The site on pyridoxamine 5'-phosphate oxidase from Nocardioides poses a mixed chemical problem. A helix rich in alanine and glycine offers little but backbone and methyl groups, while nearby strands and loops set hydrophobic side chains among acids, histidines and an arginine. A binder has to cover the nonpolar surface without leaving polar groups buried and unpaired.

Target sequence: MSIPVDVADLPAAVAGFEQAFLLTTPRNGERAGRVKAVSVAPVVEGGRVRLPGPGRGTVLNVQDNPEATLLFAPTDPAAHSLLVDGRAEVDGDDVVLVATSAVLHRSHA

Starting nanobody (VHH): QVQLQESGGGLVQAGGSLRLSCAVSGITLSLHFRYWYRQAPGKQRELVAIIIEDVITFYADSAKGRFTISRDNTKNTVYLQMDNLKPEDTAVYYCNADDKRGLYWGQGTQVTVSS

Computed backbone of the complex, before any changes:
């Protein structure tokens, strides 16, 4: 079950979560097609999300493939996750995700 | 112990209105995500409306234009105003909430819309 969230409403939606992961997937190289998930502390600035120092492997993945997803994980697995899709940019050691869409998702058990 | 309790259900004629309330006890902080779900006999539970904080609202297509979700943080209460009710709206209505701390469900309140 997915509920669309306007990108402009991300600051309000994000405030309900304690945990976030940046998901990146390289297109090339030994790990092509394999998702890398790293724990991040997002800073939400409207439709842009800054991800300080997510690690070199993540930066390299973003340089290879800027399509990325930010997952806000629920504490209870039956609660909603927030999935934020967008295009990522590298800014020094940081990644900035420019959000293009967001959904609240609840798994059916 | 966090508890959610629905009230305001009952029997109403088609075209009528009801206001459901969902009161929260056992916690002093507001719950971030607040939902109304409903379940008709023999059907899957379905989303009716969601309010995030007190700013962002979403409605299922069946509820759009007829139902309004709102919240009063001073009373830690969420409301569902249901107007122009139809027999198809007959269901048990549940409030639901989640935030960083957990996921909580109410016991449900019956709404019956007669033709």
């Amino acid at each position: 079950m997915s509920i669309p969230v306007d990108v402009a409403d991300l600051p309000a939606a994000v405030a309900g979560f304690e945990q976030a992961f940046l998901l990146t997937t390289p297109r090339n190289g030994e790990r092509a097609g394999r998702v890398k998930a790293v724990s991040v502390a997002p800073v939400v600035e409207g439709g842009r999300v800054r991800l300080p120092g997510p690690g070199r492997g993540t930066v390299l993945n973003v340089q290879d493939n800027p399509e990325a997803t930010l997952l806000f994980a629920p504490t209870d697995p039956a609660a909603h996750s927030l999935l934020v899709d967008g295009r990522a940019e590298v800014d020094g050691d940081d990644v900035v995700l420019v959000a293009t869409s967001a959904v609240l998702h609840r798994s059916h058990a | 112990q966090v508890q959610l309790q629905e009230s305001g259900g009952g029997l109403v004629q088609a075209g009528g209105s009801l206001r459901l309330s969902c009161a929260v006890s056992g916690i002093t902080l507001s719950l971030h995500f607040r939902y109304w779900y409903r379940q008709a006999p023999g059907k899957q539970r379905e989303l009716v409306a969601i309010i995030i904080e007190d700013v962002i609202t979403f409605y299922a297509d069946s509820a759009k234009g007829r139902f309004t979700i709102s919240r009063d943080n001073t009373k830690n209460t969420v409301y569902l105003q249901m107007d122009n009710l139809k027999p198809e709206d007959t269901a048990v209505y549940y409030c639901n909430a989640d935030d960083k701390r957990g996921l909580y469900w109410g016991q449900g309140t019956q709404v019956t819309v007669s033709s």

All structures and binding outcomes here are computed predictions, not measurements. Numbering is sequential along each chain, with no antibody scheme. Replacements are always in the binder, and each variant is compared with the parent, the best design so far.

## Variant 1: G102T/L103E

In CDR3, G102 has no steady contact, while L103 rests on target D76, A78 and A79. Introduced into the parent, the pair produces a large predicted loss in binding. No reliable pose emerges. A carboxylate near target D76 may be repelled, though the replacements are not tested separately.

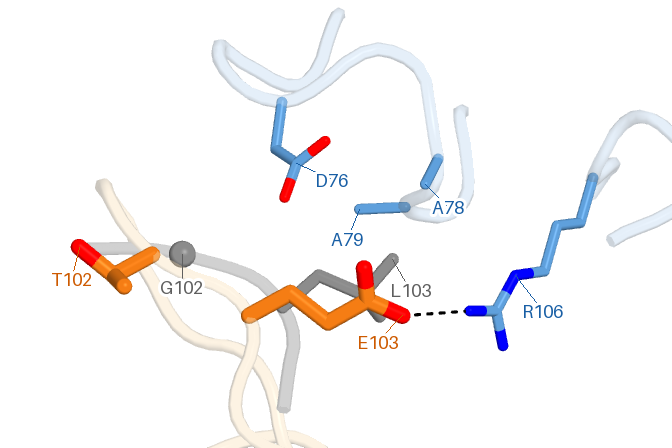
G102T/L103E near target D76, A78 and A79, with old side chains gray, new ones orange and target residues blue. Throughout, dashed lines are the polar contacts of just the one model drawn; the description keeps to bonds found in a majority of the models.

## Variant 2: I52N/K100F/L103V

I52 in CDR2 grazes target A12, A13 and L104. K100 lies along target G16, F17 and E18, its backbone hydrogen-bonded to T75, and L103 covers the loop around target A79. This variant is predicted to be a much weaker binder. With no dependable pose, the loss cannot be assigned to any one replacement.

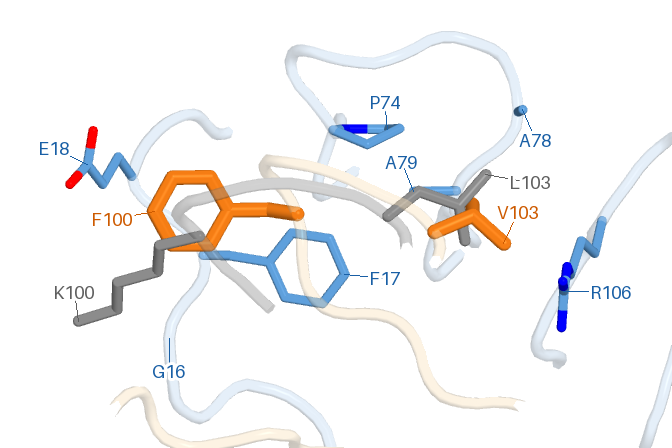
K100F and L103V beside target F17, E18, A78 and A79.

## Variant 3: I50F/D98I/D99S

I50 touches target I3, and D99 brushes target G16. D98 contacts target A79, hydrogen-bonds to the H80 backbone and forms a salt bridge with R106. Per the model, binding moves sharply downward. The pose is uncertain, but isoleucine can make neither polar interaction, which plausibly contributes.

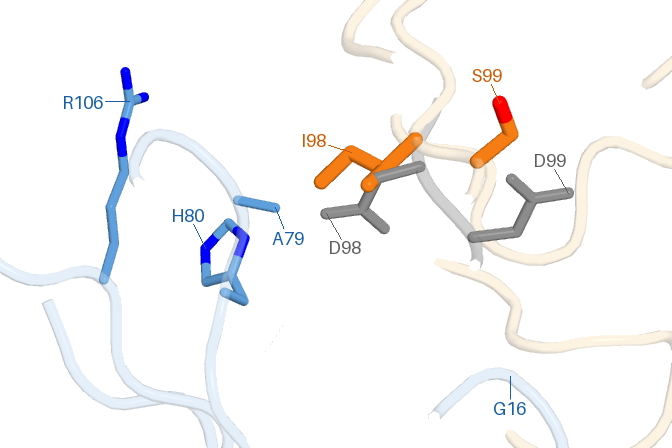
D98I and D99S near target G16, A79, H80 and R106.

## Variant 4: Y35R/I50Y

Y35 in CDR1 lies against target H80 and hydrogen-bonds to it, while I50 meets target I3. By the model's reckoning, this variant binds far more weakly than the parent. No convincing complex forms. Arginine may bring unwelcome charge toward target R106, or tyrosine may crowd I3.

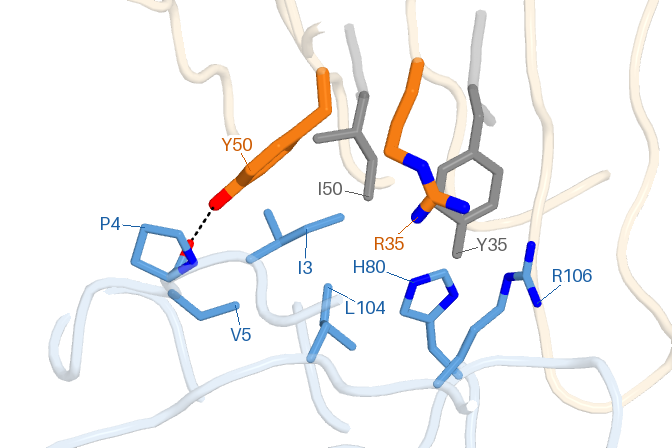
Y35R/I50Y with target I3, H80 and R106.

## Variant 5: I56V/N96E

I56 sits on target D9 and A12, and N96 hydrogen-bonds to target R106. Predicted binding is essentially unchanged, so the parent stays. E96 forms a salt bridge with target R106, but the shorter V56 loses steady contact, and packing on target P4, A12 and G16 thins elsewhere. Gains and losses may cancel.

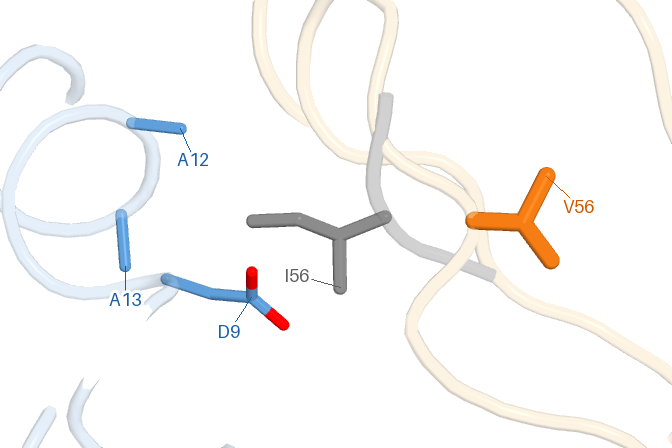
I56V beside target D9, A12 and A13.

## Variant 6: I52V/D98P

I52 only skims the target helix, whereas D98 engages target H80 and R106. The variant should bind much less tightly than the parent. The model cannot place it confidently. Proline removes the polar side chain and constrains the backbone at the base of CDR3, making it the likelier culprit.

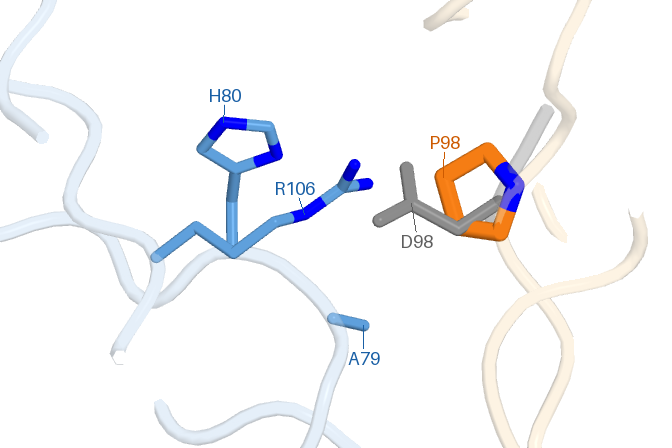
D98P laid onto the parent's pose, near target A79, H80 and R106.

## Variant 7: F33Y/I52N/K100E

F33 nestles against target G16, F17 and L104, I52 lies at the edge of that patch, and K100 runs alongside target E18. Together the replacements produce a large predicted loss in binding. No pose is trustworthy. Extra polarity on a nonpolar patch and an acid beside target E18 could each be costly.

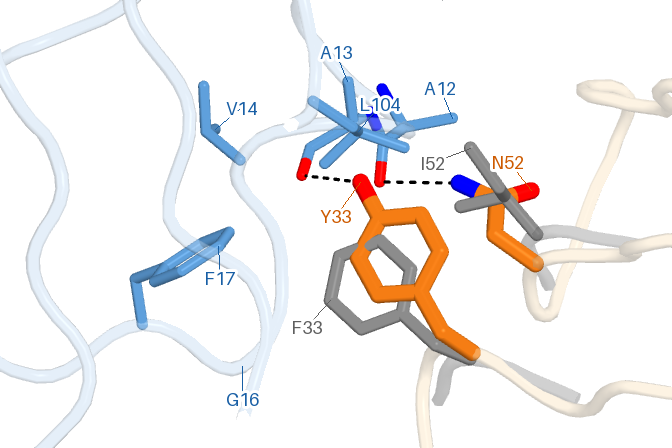
F33Y and I52N near target A12, A13, F17 and L104.

## Variant 8: I56E/L103Y

I56 contacts target D9 and A12, and L103 contacts target D76, A78 and A79. The model makes this a far weaker binder, without a settled pose. Glutamate would face target D9, and tyrosine may be too bulky for the loop.

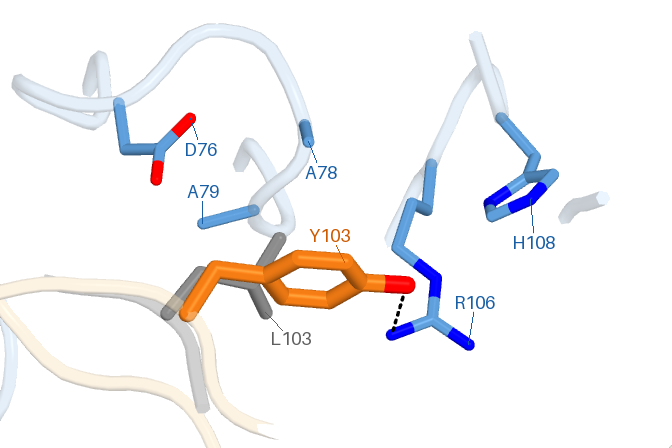
L103Y beside target D76, A78, A79 and R106.

## Variant 9: H32V/K100I

H32 covers target A15 and G16 and hydrogen-bonds to the backbone of A12 and G16. K100 lies over target G16 through E18. Predicted binding moves steeply downward, and the placement becomes unreliable. Valine cannot reproduce the histidine's hydrogen bonds, although K100I may share the blame.

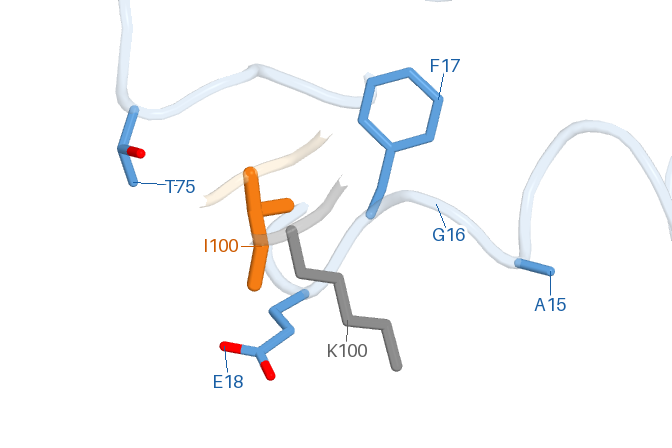
K100I against target G16, F17, E18 and T75.

## Variant 10: I50L/D98Q

I50 rests on target I3, and D98 links the target H80 backbone with R106. By the model's reckoning, this variant is a stronger binder, and it becomes the parent. L50 still meets target I3. Q98 gives up the salt bridge but keeps the backbone hydrogen bond and lies against both A79 and H80 of the target, while K100 slips off target G16. Polar reach may matter more than charge here, though I50L could contribute.

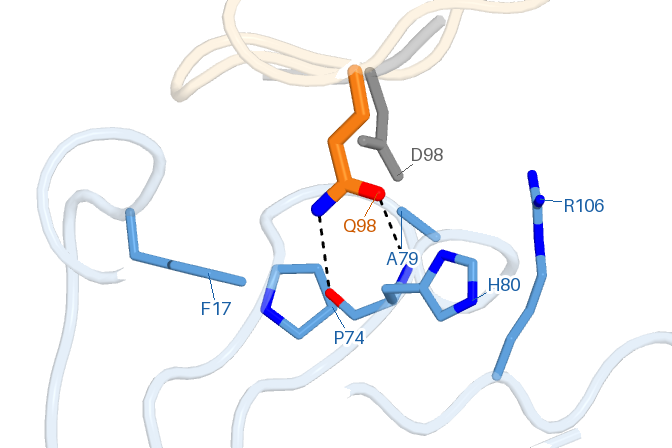
D98Q among target A79, H80 and R106.

## Variant 11: Y35F/D54S/L103E

Y35 hydrogen-bonds to target H80, D54 has no steady partner, and L103 covers target D76, A78 and A79. Predicted binding is severely impaired, with no credible pose. L103E again accompanies a large loss, consistent with repulsion from target D76 but not proof of it.

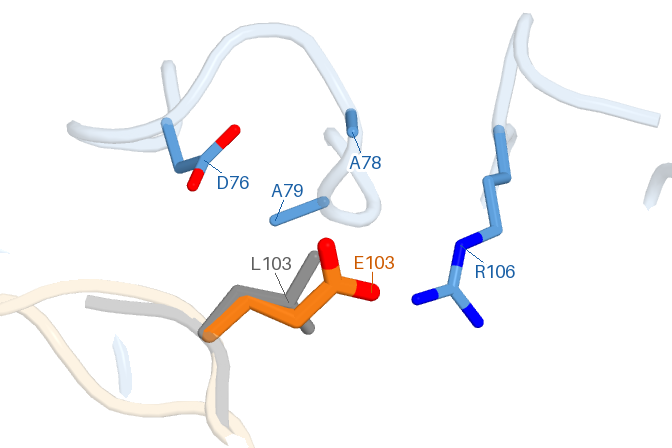
L103E laid onto the parent's pose, near target D76, A78 and A79.

## Variant 12: Y35F/F58Y

One hydroxyl is removed from Y35, which engages target H80, and another is added to F58, which lies on target I3 and P4. The variant should bind far less tightly than the parent. The binder shifts: F35 merely grazes target A73, and Y58 hydrogen-bonds to target Q19 and contacts F21. H32 loses its hydrogen bonds to the helix and F33 leaves target G16, which the new contacts apparently cannot offset.

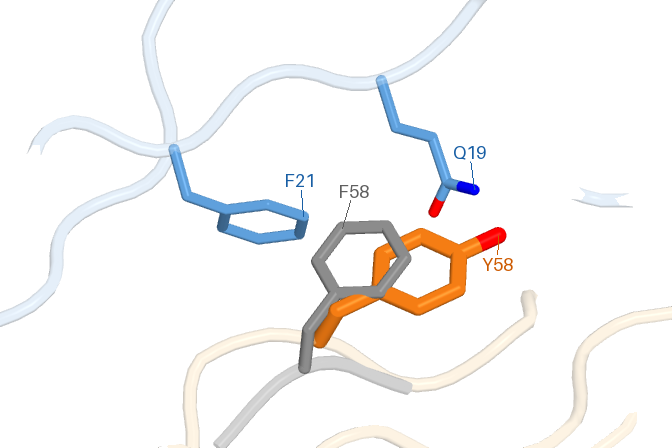
F58Y near target Q19 and F21, with the parent laid onto the new pose.

## Variant 13: R34M/Y35F/F58Y

The same aromatic replacements, beside target H80 and I3, are joined by one at R34, which has no steady target contact. This combination produces a predicted gain in binding, and all three are carried forward.

F35 now contacts target I3 and H80, while Y58 rests on target V5 and hydrogen-bonds to D9 and the D6 backbone. Binder Y37 takes over the hydrogen bond to target H80, and both it and N96 lose theirs to target R106. F33 and I52 gain contact with target A13 and A12, respectively.

Only R34M separates this from the previous variant, so it makes the difference in this background. Contacts do not explain why, since M34 makes no steady ones either; it may influence how CDR1 sits.

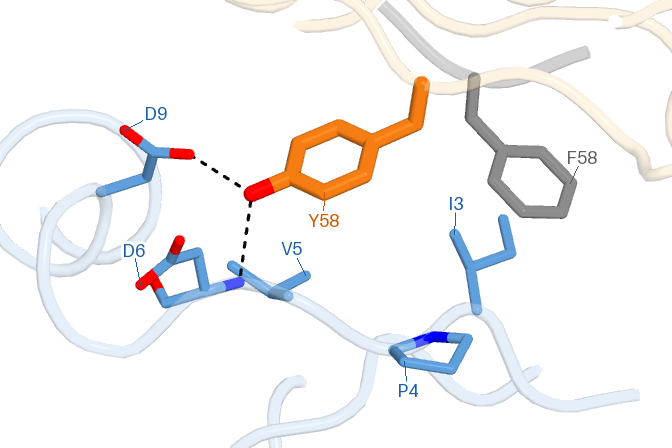
F58Y with target V5, D6 and D9.

## Variant 14: H32L/E53M/Q98T

H32 hydrogen-bonds to the target helix, E53 touches target A12, and Q98 now hydrogen-bonds to both backbone and side chain of target H80. This is predicted to be a much weaker binder. M53 still touches target A12, but L32 has no steady contact and T98 retains only target A79. Hydrogen bonds to target R106 return, apparently too little to replace those lost at the helix and H80.

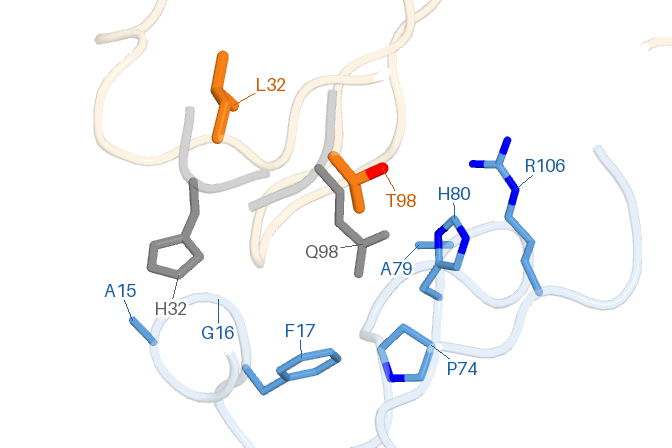
H32L and Q98T near target A15, G16, A79 and H80.

## Variant 15: F33A/Q98E

F33 spans target A13, G16, F17 and L104, while Q98 holds target H80. Per the model, binding moves far downward. The pose shifts, A33 has no steady contact and E98 ends up against target H105. Removing the ring probably empties a hydrophobic patch, and glutamate lacks glutamine's hydrogen-bond donor.

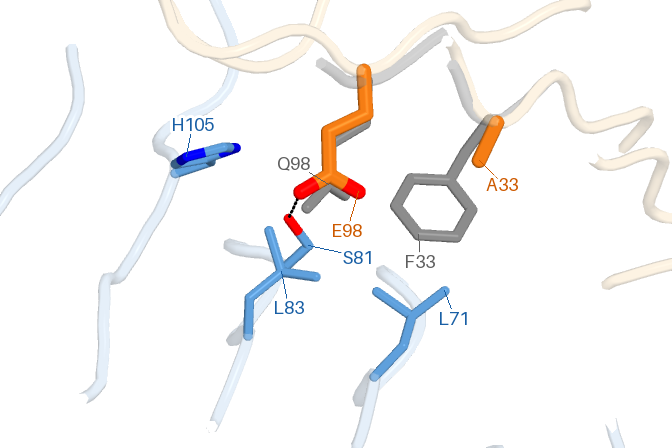
F33A/Q98E near target L71, S81, L83 and H105, with the parent laid onto the new pose.

## Variant 16: H32W/K100I

H32 sits close against the target helix, and K100 lies along target F17 and E18. By the model's reckoning, this variant is far weaker than the parent and has no secure pose. Tryptophan may not fit the histidine's hydrogen-bonding geometry, but K100I again confounds the comparison.

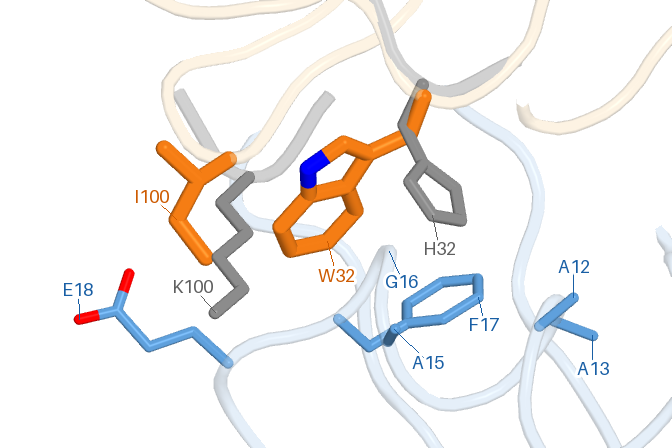
H32W/K100I laid onto the parent's pose, near target A12, G16, F17 and E18.

## Variant 17: F33V/R101K

F33 fills the patch around target F17 and L104, whereas R101 only brushes target T75. Predicted binding is greatly impaired, and the model finds no firm placement. R101K keeps the charge, so suspicion falls mainly on valine's failure to cover what the ring did.

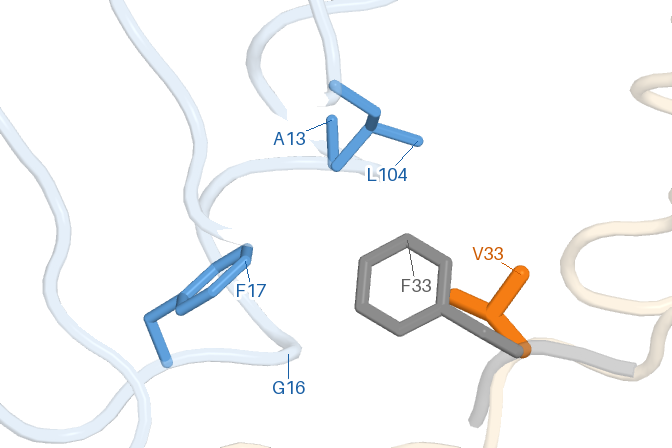
F33V laid onto the parent's pose, beside target A13, G16, F17 and L104.

## Variant 18: H32I/Y58F

H32 hydrogen-bonds to the backbone of target A12 and G16, and Y58 to target D6 and D9. The variant should bind much less tightly, and its pose is unresolved. Both replacements strip away hydrogen-bonding groups, which probably loosens the grip around the helix.

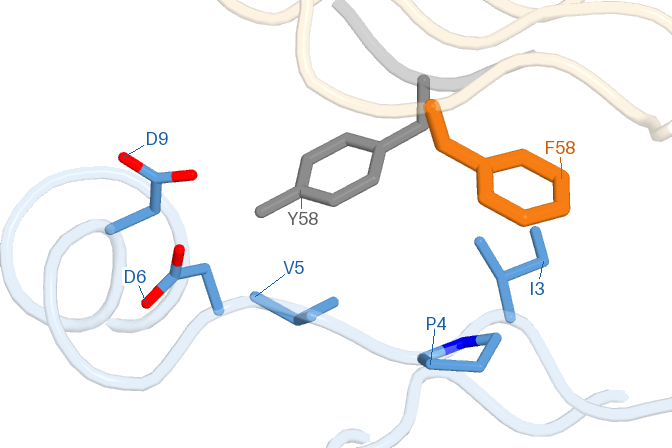
Y58F laid onto the parent's pose, near target V5, D6 and D9.

## Variant 19: L31I/G102T

Neither L31 nor G102 touches the target steadily. Introduced into the parent, the pair produces a predicted gain in binding and is kept. I31 remains out of contact, and T102 just grazes target D76 and A79. Nearby, R101 settles on target E18 and N96 regains its hydrogen bond to target R106, although K100 loses target G16 and T75, and binder R45 approaches the like-charged R106.

The benefit is probably indirect, perhaps through loop conformation, and cannot be assigned to either replacement. G102T also appeared in the first variant, which suggests that L103E, or the earlier background, caused that loss.

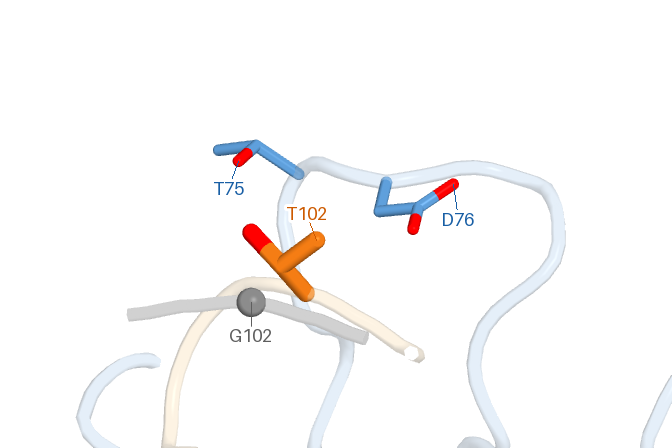
G102T near target T75 and D76.

## What the predictions favor

The best design overall carries L31I/R34M/Y35F/I50L/F58Y/Q98 in place of D98/G102T, and is predicted to bind far better than the start, with a confidently modelled interface.

Final sequence: QVQLQESGGGLVQAGGSLRLSCAVSGITLSIHFMFWYRQAPGKQRELVALIIEDVITYYADSAKGRFTISRDNTKNTVYLQMDNLKPEDTAVYYCNAQDKRTLYWGQGTQVTVSS

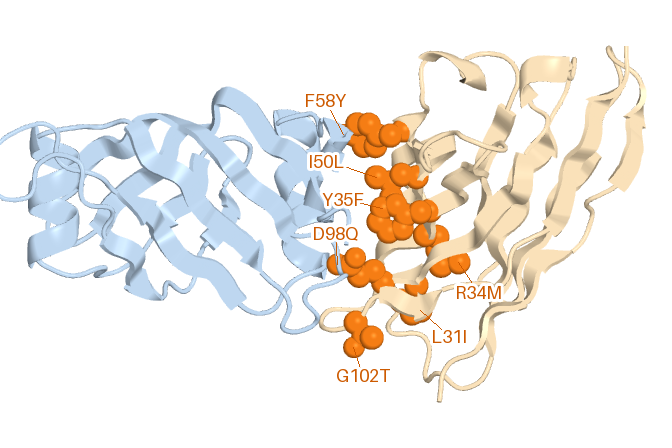
The final complex, with the target pale blue, the binder pale orange and side chains that differ from the start as orange spheres.

On the target helix, the predictions favor histidine at binder position 32 to hydrogen-bond to exposed backbone, and phenylalanine at 33 to cover target A13, G16, F17 and L104. Tyrosine at 58 reaches target D6 and D9, and phenylalanine at 35 lies on target I3 and H80, but that pair is favored only alongside M34.

Target H80 is best served by neutral polar partners, binder Q98 and Y37, and target R106 by a hydrogen bond from N96. In CDR3, K100 lies along target F17 and E18, R101 forms a salt bridge with that glutamate, and L103 covers target A78 and A79.

The predictions disfavor nonpolar replacements at 32 or 98, small residues at 33, aromatic bulk at 50, and new acids facing target D9, E18 or D76. These warnings all come from combined replacements, so each is an inference. Positions with no direct contact also deserve attention, since one of them can decide which pose the model adopts.